Q: The target is a threonine transporter from Alphaproteobacteria, possibly just one domain of it: MGEVISGFGETIPLFNSPLETGLRALIVLDAFHPRACSTSELVWFDHLVVHTADLEGPDSLHPDLPSRAGELLVRRRLVDEGVRLLLHAELVNVVDDEDGMRFQAGDDAPSFLDLLAVPYAQTLKDRAQWLAGRLGELAEDAIRDVVHQRLGRWTLEFQGEETLHEPAA

The starting design is an 82-residue minibinder: MEFDLDELEELAEIFEELKDNADDEEEKEFYELMKVAVILNYRIQKRAENLDEEERKRVRKASKKIAKEFFNPEEYKKLKGQ

Predicted complex (target, then binder):
Amino acid sequence: MGEVISGFGETIPLFNSPLETGLRALIVLDAFHPRACSTSELVWFDHLVVHTADLEGPDSLHPDLPSRAGELLVRRRLVDEGVRLLLHAELVNVVDDEDGMRFQAGDDAPSFLDLLAVPYAQTLKDRAQWLAGRLGELAEDAIRDVVHQRLGRWTLEFQGEETLHEPAA
Amino acid sequence: MEFDLDELEELAEIFEELKDNADDEEEKEFYELMKVAVILNYRIQKRAENLDEEERKRVRKASKKIAKEFFNPEEYKKLKGQ
Repeated sequence: MGEVISGFGETIPLFNSPLETGLRALIVLDAFHPRACSTSELVWFDHLVVHTADLEGPDSLHPDLPSRAGELLVRRRLVDEGVRLLLHAELVNVVDDEDGMRFQAGDDAPSFLDLLAVPYAQTLKDRAQWLAGRLGELAEDAIRDVVHQRLGRWTLEFQGEETLHEPAA
Repeated sequence: MEFDLDELEELAEIFEELKDNADDEEEKEFYELMKVAVILNYRIQKRAENLDEEERKRVRKASKKIAKEFFNPEEYKKLKGQ
């Protein structure tokens, strides 16, 4: 009909604002602290932290929605923008070494996150702590394997998979 | 629209009061997020006092983006799925 929303009976946006995505990323980074996380990991964690049941964890905060083409790219953009806000606010630090650029929760992150006190925020913090316990000891490659097994298509899109089709030359 | 540091402090207090007086959880979440956005903006502008002109321009852009996104409650509700 004239409905703008998905045909799945509920209106849950697939994409949040950069601020909301940044706040989720900060909650995740605080839970993983002192481990620094790459942008790729933060994109995966942005999904997983509200879908912990996908890893046999606590009940998911968000319902499952069908994956759409380009969803990972849009989520990547929101994470990038959100983290940039956190960097400007000096709530995260950049770690840049032989493993590439990663982000670590800054010293002010715990006190800043205390501002997020509504029940949803408290549950999200609990989910982030669980996620950090599940994945925090794993290297990024191992985490990517977990994501591939559970979410499939994300690793193909995110790895920058090269086209197998070449023009006839 | 930009706010100076004193205005941001005042806005944070206003949004906390609005949160405390809100009737439902979705409204409380919105006002909490608005307070958080104001405090984030405060931190960004406070940092700008110590930056050169080029970096200050980037900080101002980030501050304006926050204000644009969060002082429109209908857009916020749309993002949350109402």

How does it sit on the target?

A: Every structure and binding effect here is computed, not measured. The binder's helix 2 lays Val36, Ile39 and Leu40 across a hydrophobic patch around target Phe112, flanked by polar contacts from Glu32 and Arg43. Helix 3 runs alongside, meeting target His88, Leu85, Glu81 and Leu19. Each step is compared with the reference, the best design so far.

Q: The first step is L40Y with A62I. Binder Leu40 touches target Ala89 and Phe112, and Ala62 touches target His88. Is this a better binder?

A: No, it is predicted to be far poorer. No reliable bound arrangement emerges, so contacts cannot tell us which substitution is responsible.

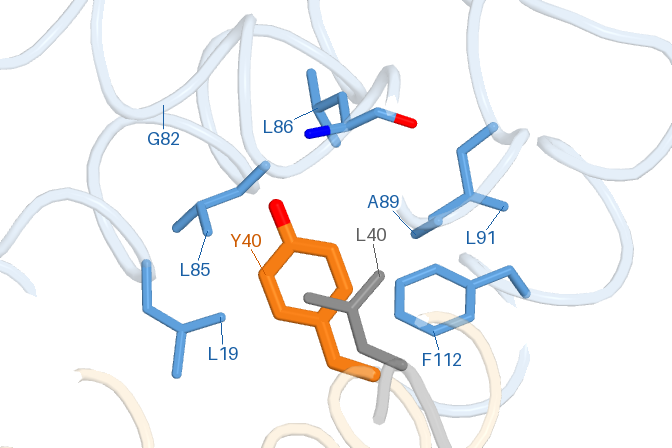
L40Y near target Leu19, Ala89 and Phe112, with the old side chain gray, the new one orange and target residues blue. Dashes in these pictures mark polar contacts in a single prediction; only those that persist from model to model count as bonds in the text.

Q: Binder Lys35 grazes target Leu115. Arg43 hydrogen-bonds to the backbone of target Ala89 and Glu90 and forms a salt bridge with Asp108. Could K35R with R43A cost some grip?

A: Yes, the predicted grip loosens greatly, and the binder shifts. Arg35 still grazes Leu115, but Ala43 only brushes Ala89. Losing arginine's polar network is the likely cause.

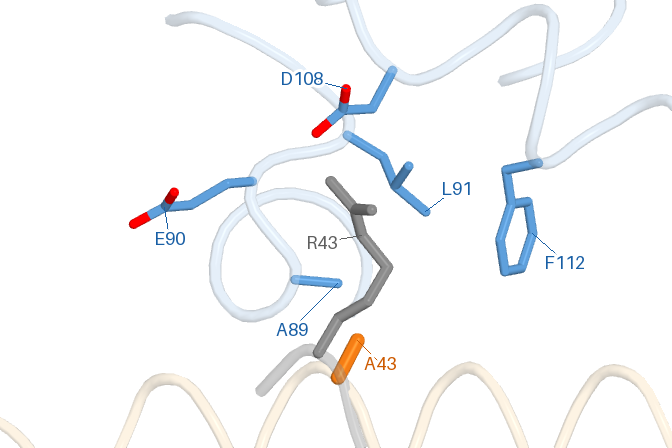
R43A beside target Ala89, Glu90 and Asp108.

Q: In helix 2, Glu29 touches target Val118 and Arg47 pairs with target Glu90. In helix 3, Val59 skims target His88. Should I prioritize E29F, R47Y and V59Y?

A: No, predicted binding falls sharply. Phe29 adds target Tyr120 and Tyr59 rests against His88, but Tyr47 meets Glu90 without a salt bridge. Extra aromatic contact may not repay the lost charge pair.

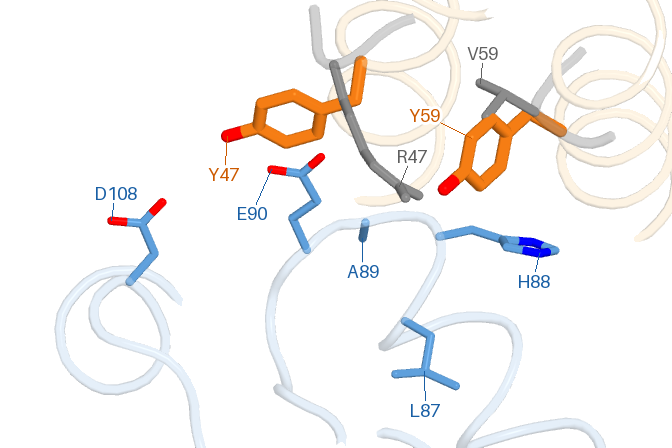
R47Y and V59Y near target His88 and Glu90.

Q: L40R, A62D and E69D change binder residues touching target Ala89 and Phe112, His88, and Pro18, respectively. Stronger or weaker?

A: Much weaker in the prediction, with no dependable placement. Burying arginine's charge in a hydrophobic patch is a plausible cause, though it is not isolated.

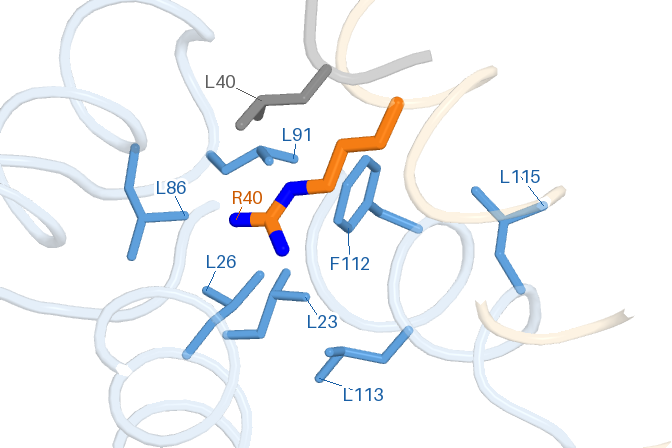
L40R, laid onto the reference pose, near target Leu23, Leu91 and Phe112.

Q: Binder Leu33 touches target Glu20, while Lys80, in helix 4, has no steady partner. Do L33I and K80I make a better binder?

A: No, a worse one, as modelled. Ile33 only brushes target Leu19, Leu23 and Leu116, and Ile80 finds no lasting contact. Isoleucine's branch near the backbone may fit position 33 less well.

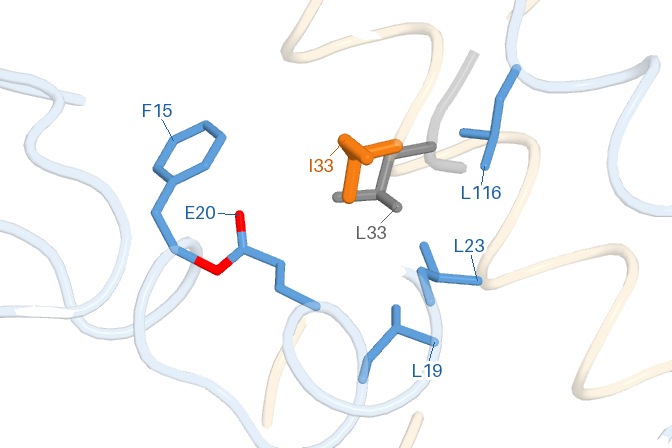
L33I among target Leu19, Glu20, Leu23 and Leu116.

Q: K19R changes a helix 1 residue that skims target Ala117 and Val118, and R43H replaces the partner of target Asp108. Does this variant bind more poorly than the reference?

A: Yes, far more poorly by prediction, and its position shifts. Binder Arg19 makes only glancing contacts, and His43 merely grazes target Phe112. Shorter and mostly neutral, histidine probably cannot reproduce arginine's bonds.

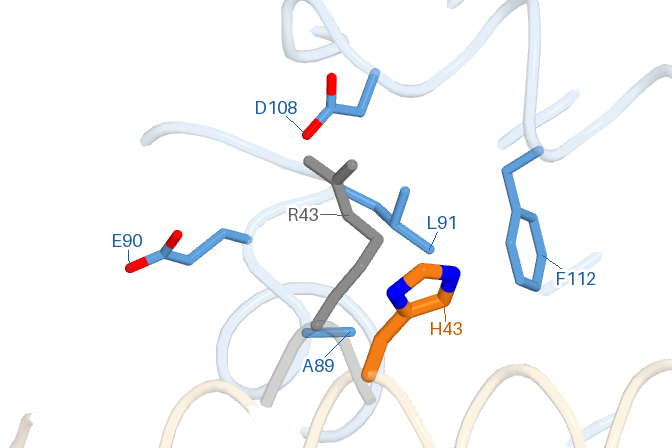
R43H beside target Glu90, Asp108 and Phe112.

Q: Binder Leu40 meets target Ala89 and Phe112, and Phe70, in helix 3, meets target Ser17 and Leu19. Is the version with L40F and F70Y better?

A: No, they are predicted to be on par, so the reference stays. Phe40 reaches further, adding target Leu19, Leu23, Leu85, Leu86 and Leu91, and Tyr70 hydrogen-bonds to Ser17. The contacts don't explain why no gain follows.

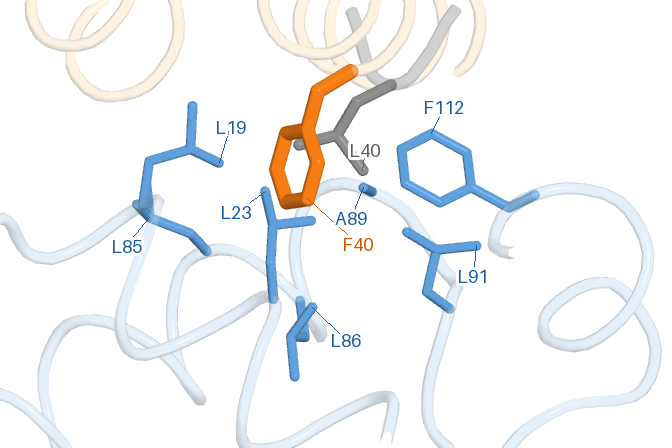
L40F among target Leu19, Leu23, Leu85, Leu86, Leu91 and Phe112.

Q: Now F70Y, at the same Ser17 and Leu19 site, comes with E55I, at a helix 3 position lacking steady target contact. Could that cost grip?

A: Yes, the modelled grip loosens. Tyr70 bonds to Ser17 again and Ile55 stays unengaged, so the contacts offer no explanation. Perhaps isoleucine suits the binder's own helix less well.

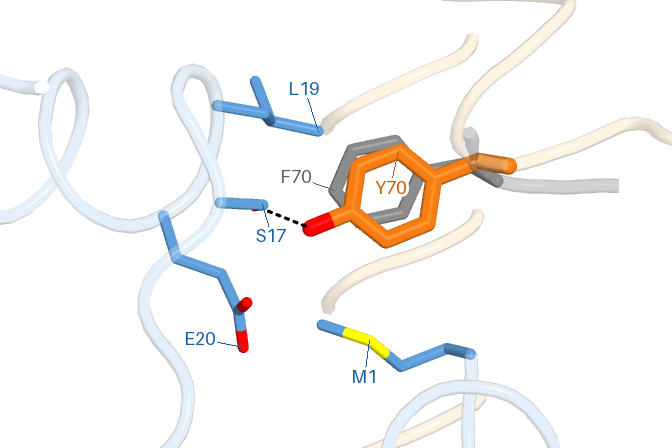
F70Y beside target Ser17 and Leu19.

Q: Binder Ala37 grazes target Leu19, Arg43 holds target Asp108 and nearby backbone, and Leu79 has no regular partner. Should I prioritize A37W, R43N and L79M?

A: No, expected binding drops steeply, and no trustworthy pose appears. Asparagine lacks arginine's reach and charge, and tryptophan may crowd the interface, but neither effect is isolated.

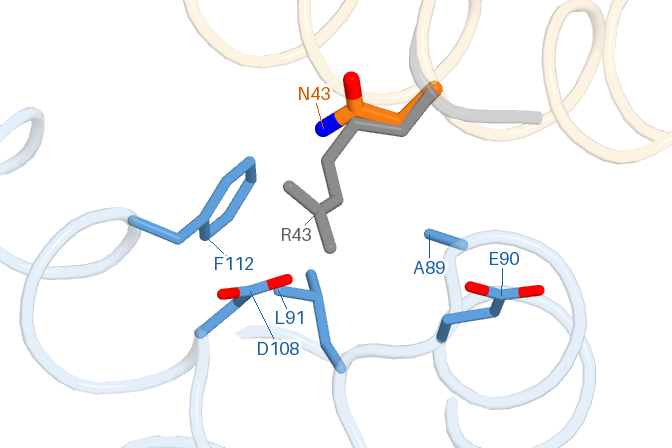
R43N near target Ala89, Glu90 and Asp108.

Q: Binder Ile39 contacts target Phe112 and Leu115, Ala62 contacts His88, and Phe70 contacts Ser17 and Leu19. Is the I39W, A62Y and F70H variant stronger or weaker?

A: Neither; predicted binding is about equal, and the starting design remains the reference. Trp39 loses Phe112 and His70 loses Ser17, while Tyr62 adds target Arg84 and Leu85. Binder Lys35 also settles against Leu115, and Arg47 hydrogen-bonds to His88. Gains and losses may cancel.

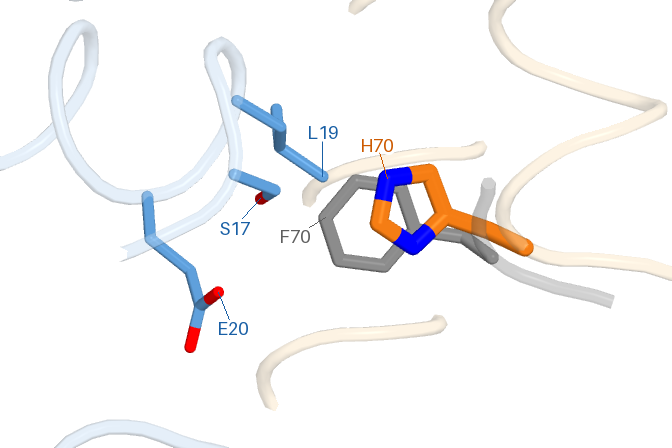
F70H near target Ser17, Leu19 and Glu20.

Q: Binder Glu32 lies along target Leu116, Ala117 and Val118, hydrogen-bonding to the backbone of the latter two. Does E32Q improve things, together with A62M beside target His88 and F70L beside target Ser17 and Leu19?

A: No, the computed result is far worse. Gln32 keeps the hydrogen bonds and Met62 adds target Leu85, but Leu70 scarcely reaches Leu19. The binder shifts, and its Lys65 loses a salt bridge to target Glu81. Losing either the charge at 32 or the ring at 70 could contribute.

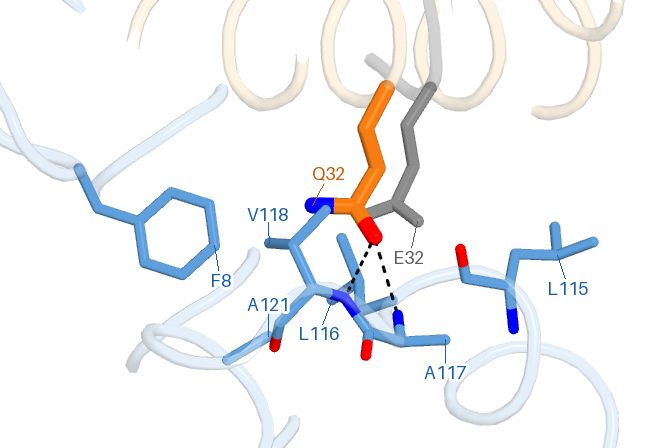
E32Q beside target Leu116, Ala117 and Val118.

Q: Binder Glu29 touches target Val118, and Leu40 touches target Ala89 and Phe112. Would E29V with L40Y bind more poorly, or not?

A: Far more poorly, the prediction says. Val29 keeps Val118, while Tyr40 adds target Leu19, Leu86 and Leu91. Both Tyr40 variants fare badly whereas the Phe40 variant holds level, suggesting that this greasy pocket resists a hydroxyl, though each carries other substitutions.

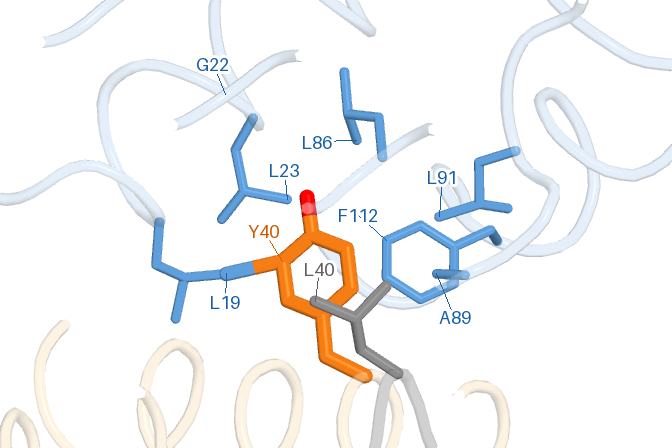
L40Y among target Leu19, Leu86, Leu91 and Phe112.

Q: Binder Ile39 rests on target Phe112 and Leu115, and Glu69 on target Pro18. Is the version with I39V and E69V better than the reference?

A: Yes, it is predicted to bind better and becomes the new reference. Val39 keeps both partners, and Val69 meets target Leu19. Binder Leu33 gains Leu19, Arg47 gains target His88, and Tyr76 hydrogen-bonds to target Ser17, although Phe70 leaves Leu19 and Lys65 loses its salt bridge. Better hydrophobic cover for Leu19 may help, but neither substitution can be credited alone.

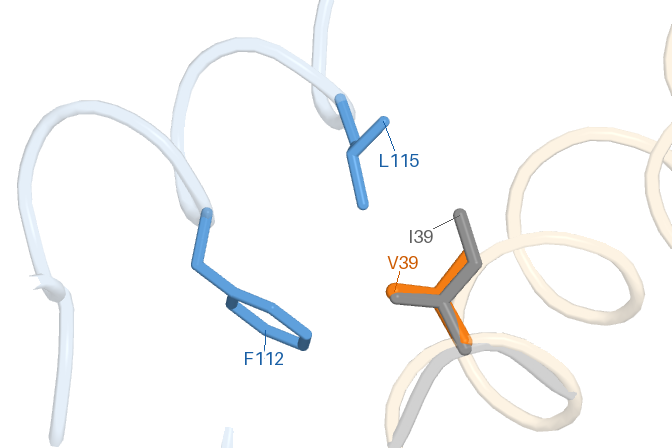
I39V against target Phe112 and Leu115.

Q: Binder Glu32 holds the backbone of target Ala117 and Val118, and Ile44 touches target His88 and Ala89. Could E32D with I44P cost grip?

A: Yes, the predicted grip loosens drastically, leaving no credible pose. Proline probably disrupts helix 2, and aspartate may be too short to reach the target loop.

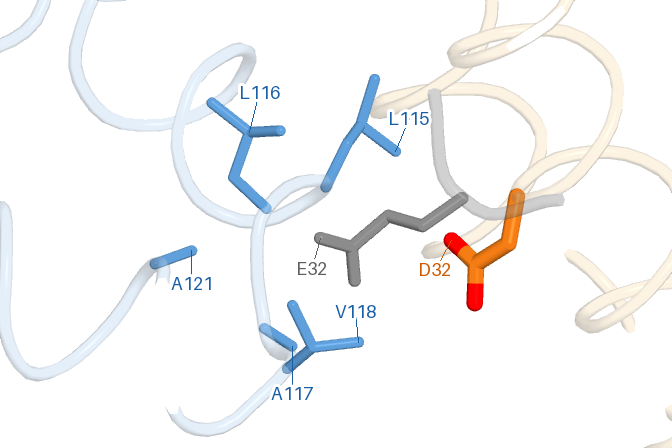
E32D, laid onto the reference pose, beside target Ala117 and Val118.

Q: In helix 3, Arg58 and Val59 skim target His88, and Lys65 now lacks a steady partner. Should I prioritize R58E, V59A and K65R?

A: Yes, predicted binding rises, and all three join the reference. Glu58 and Ala59 still only skim His88, which binder Arg47 no longer leans against. Arg65 restores the salt bridge to target Glu81. Its longer reach is a plausible reason, though the other two substitutions may contribute.

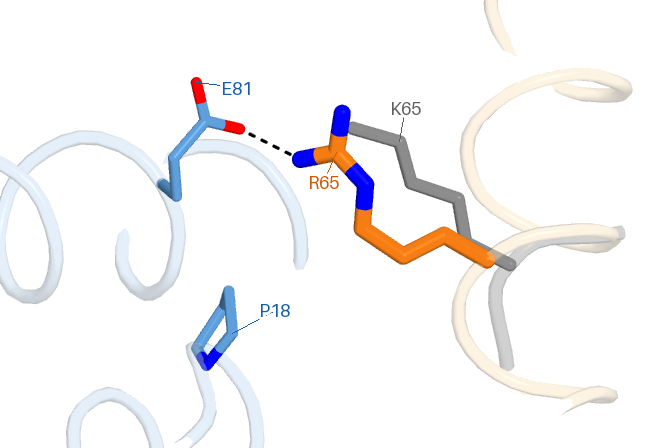
K65R near target Glu81 and Pro18.

Q: Binder Lys19 and Lys28 brush the target around Val118, and Lys80 now forms a salt bridge with target Glu20. Is the K19G, K28Y and K80A variant stronger or weaker?

A: Much weaker, as computed. Tyr28 lies against Val118, but Gly19 and Ala80 hold no steady contacts. The binder shifts, and its Glu32 loses target Leu115, Leu116 and the hydrogen bond to Ala117. The missing salt bridge could matter, as could glycine loosening helix 1.

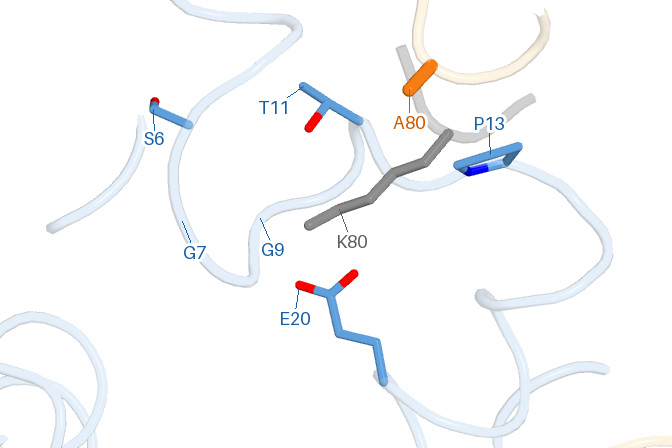
K80A near target Glu20, Ser6 and Pro13.

Q: Which design is best overall?

A: The one carrying I39V, R58E, V59A, K65R and E69V. It has a confidently modelled interface and is predicted to bind better than the start: MEFDLDELEELAEIFEELKDNADDEEEKEFYELMKVAVVLNYRIQKRAENLDEEERKEARKASKRIAKVFFNPEEYKKLKGQ

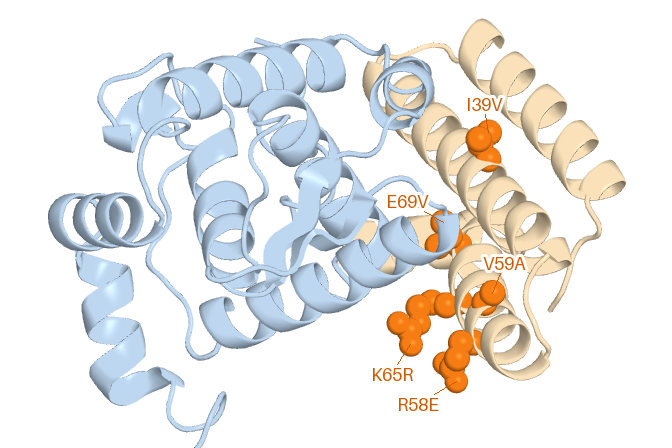
The final complex, with the target pale blue, the binder pale orange and side chains that differ from the start as orange spheres.

Q: What does this target want from a binder?

A: Since substitutions come in groups, these preferences are inferred. The predictions favor a hydrophobic center, with binder Val36, Val39 and Leu40 around target Phe112, and Leu33 and Val69 on target Leu19. Position 40 appears to tolerate phenylalanine.

Around that center they favor long charged side chains: binder Glu32 for the target backbone at Ala117 and Val118, Arg43 for Asp108 and the backbone at Ala89 and Glu90, Arg47 for Glu90, Arg65 for Glu81, and Lys80 for Glu20.

They disfavor shortening Arg43, putting tyrosine or arginine at 40, altering Glu32, and placing proline or glycine within helices. Added aromatic bulk often makes more contact here without improving predicted binding.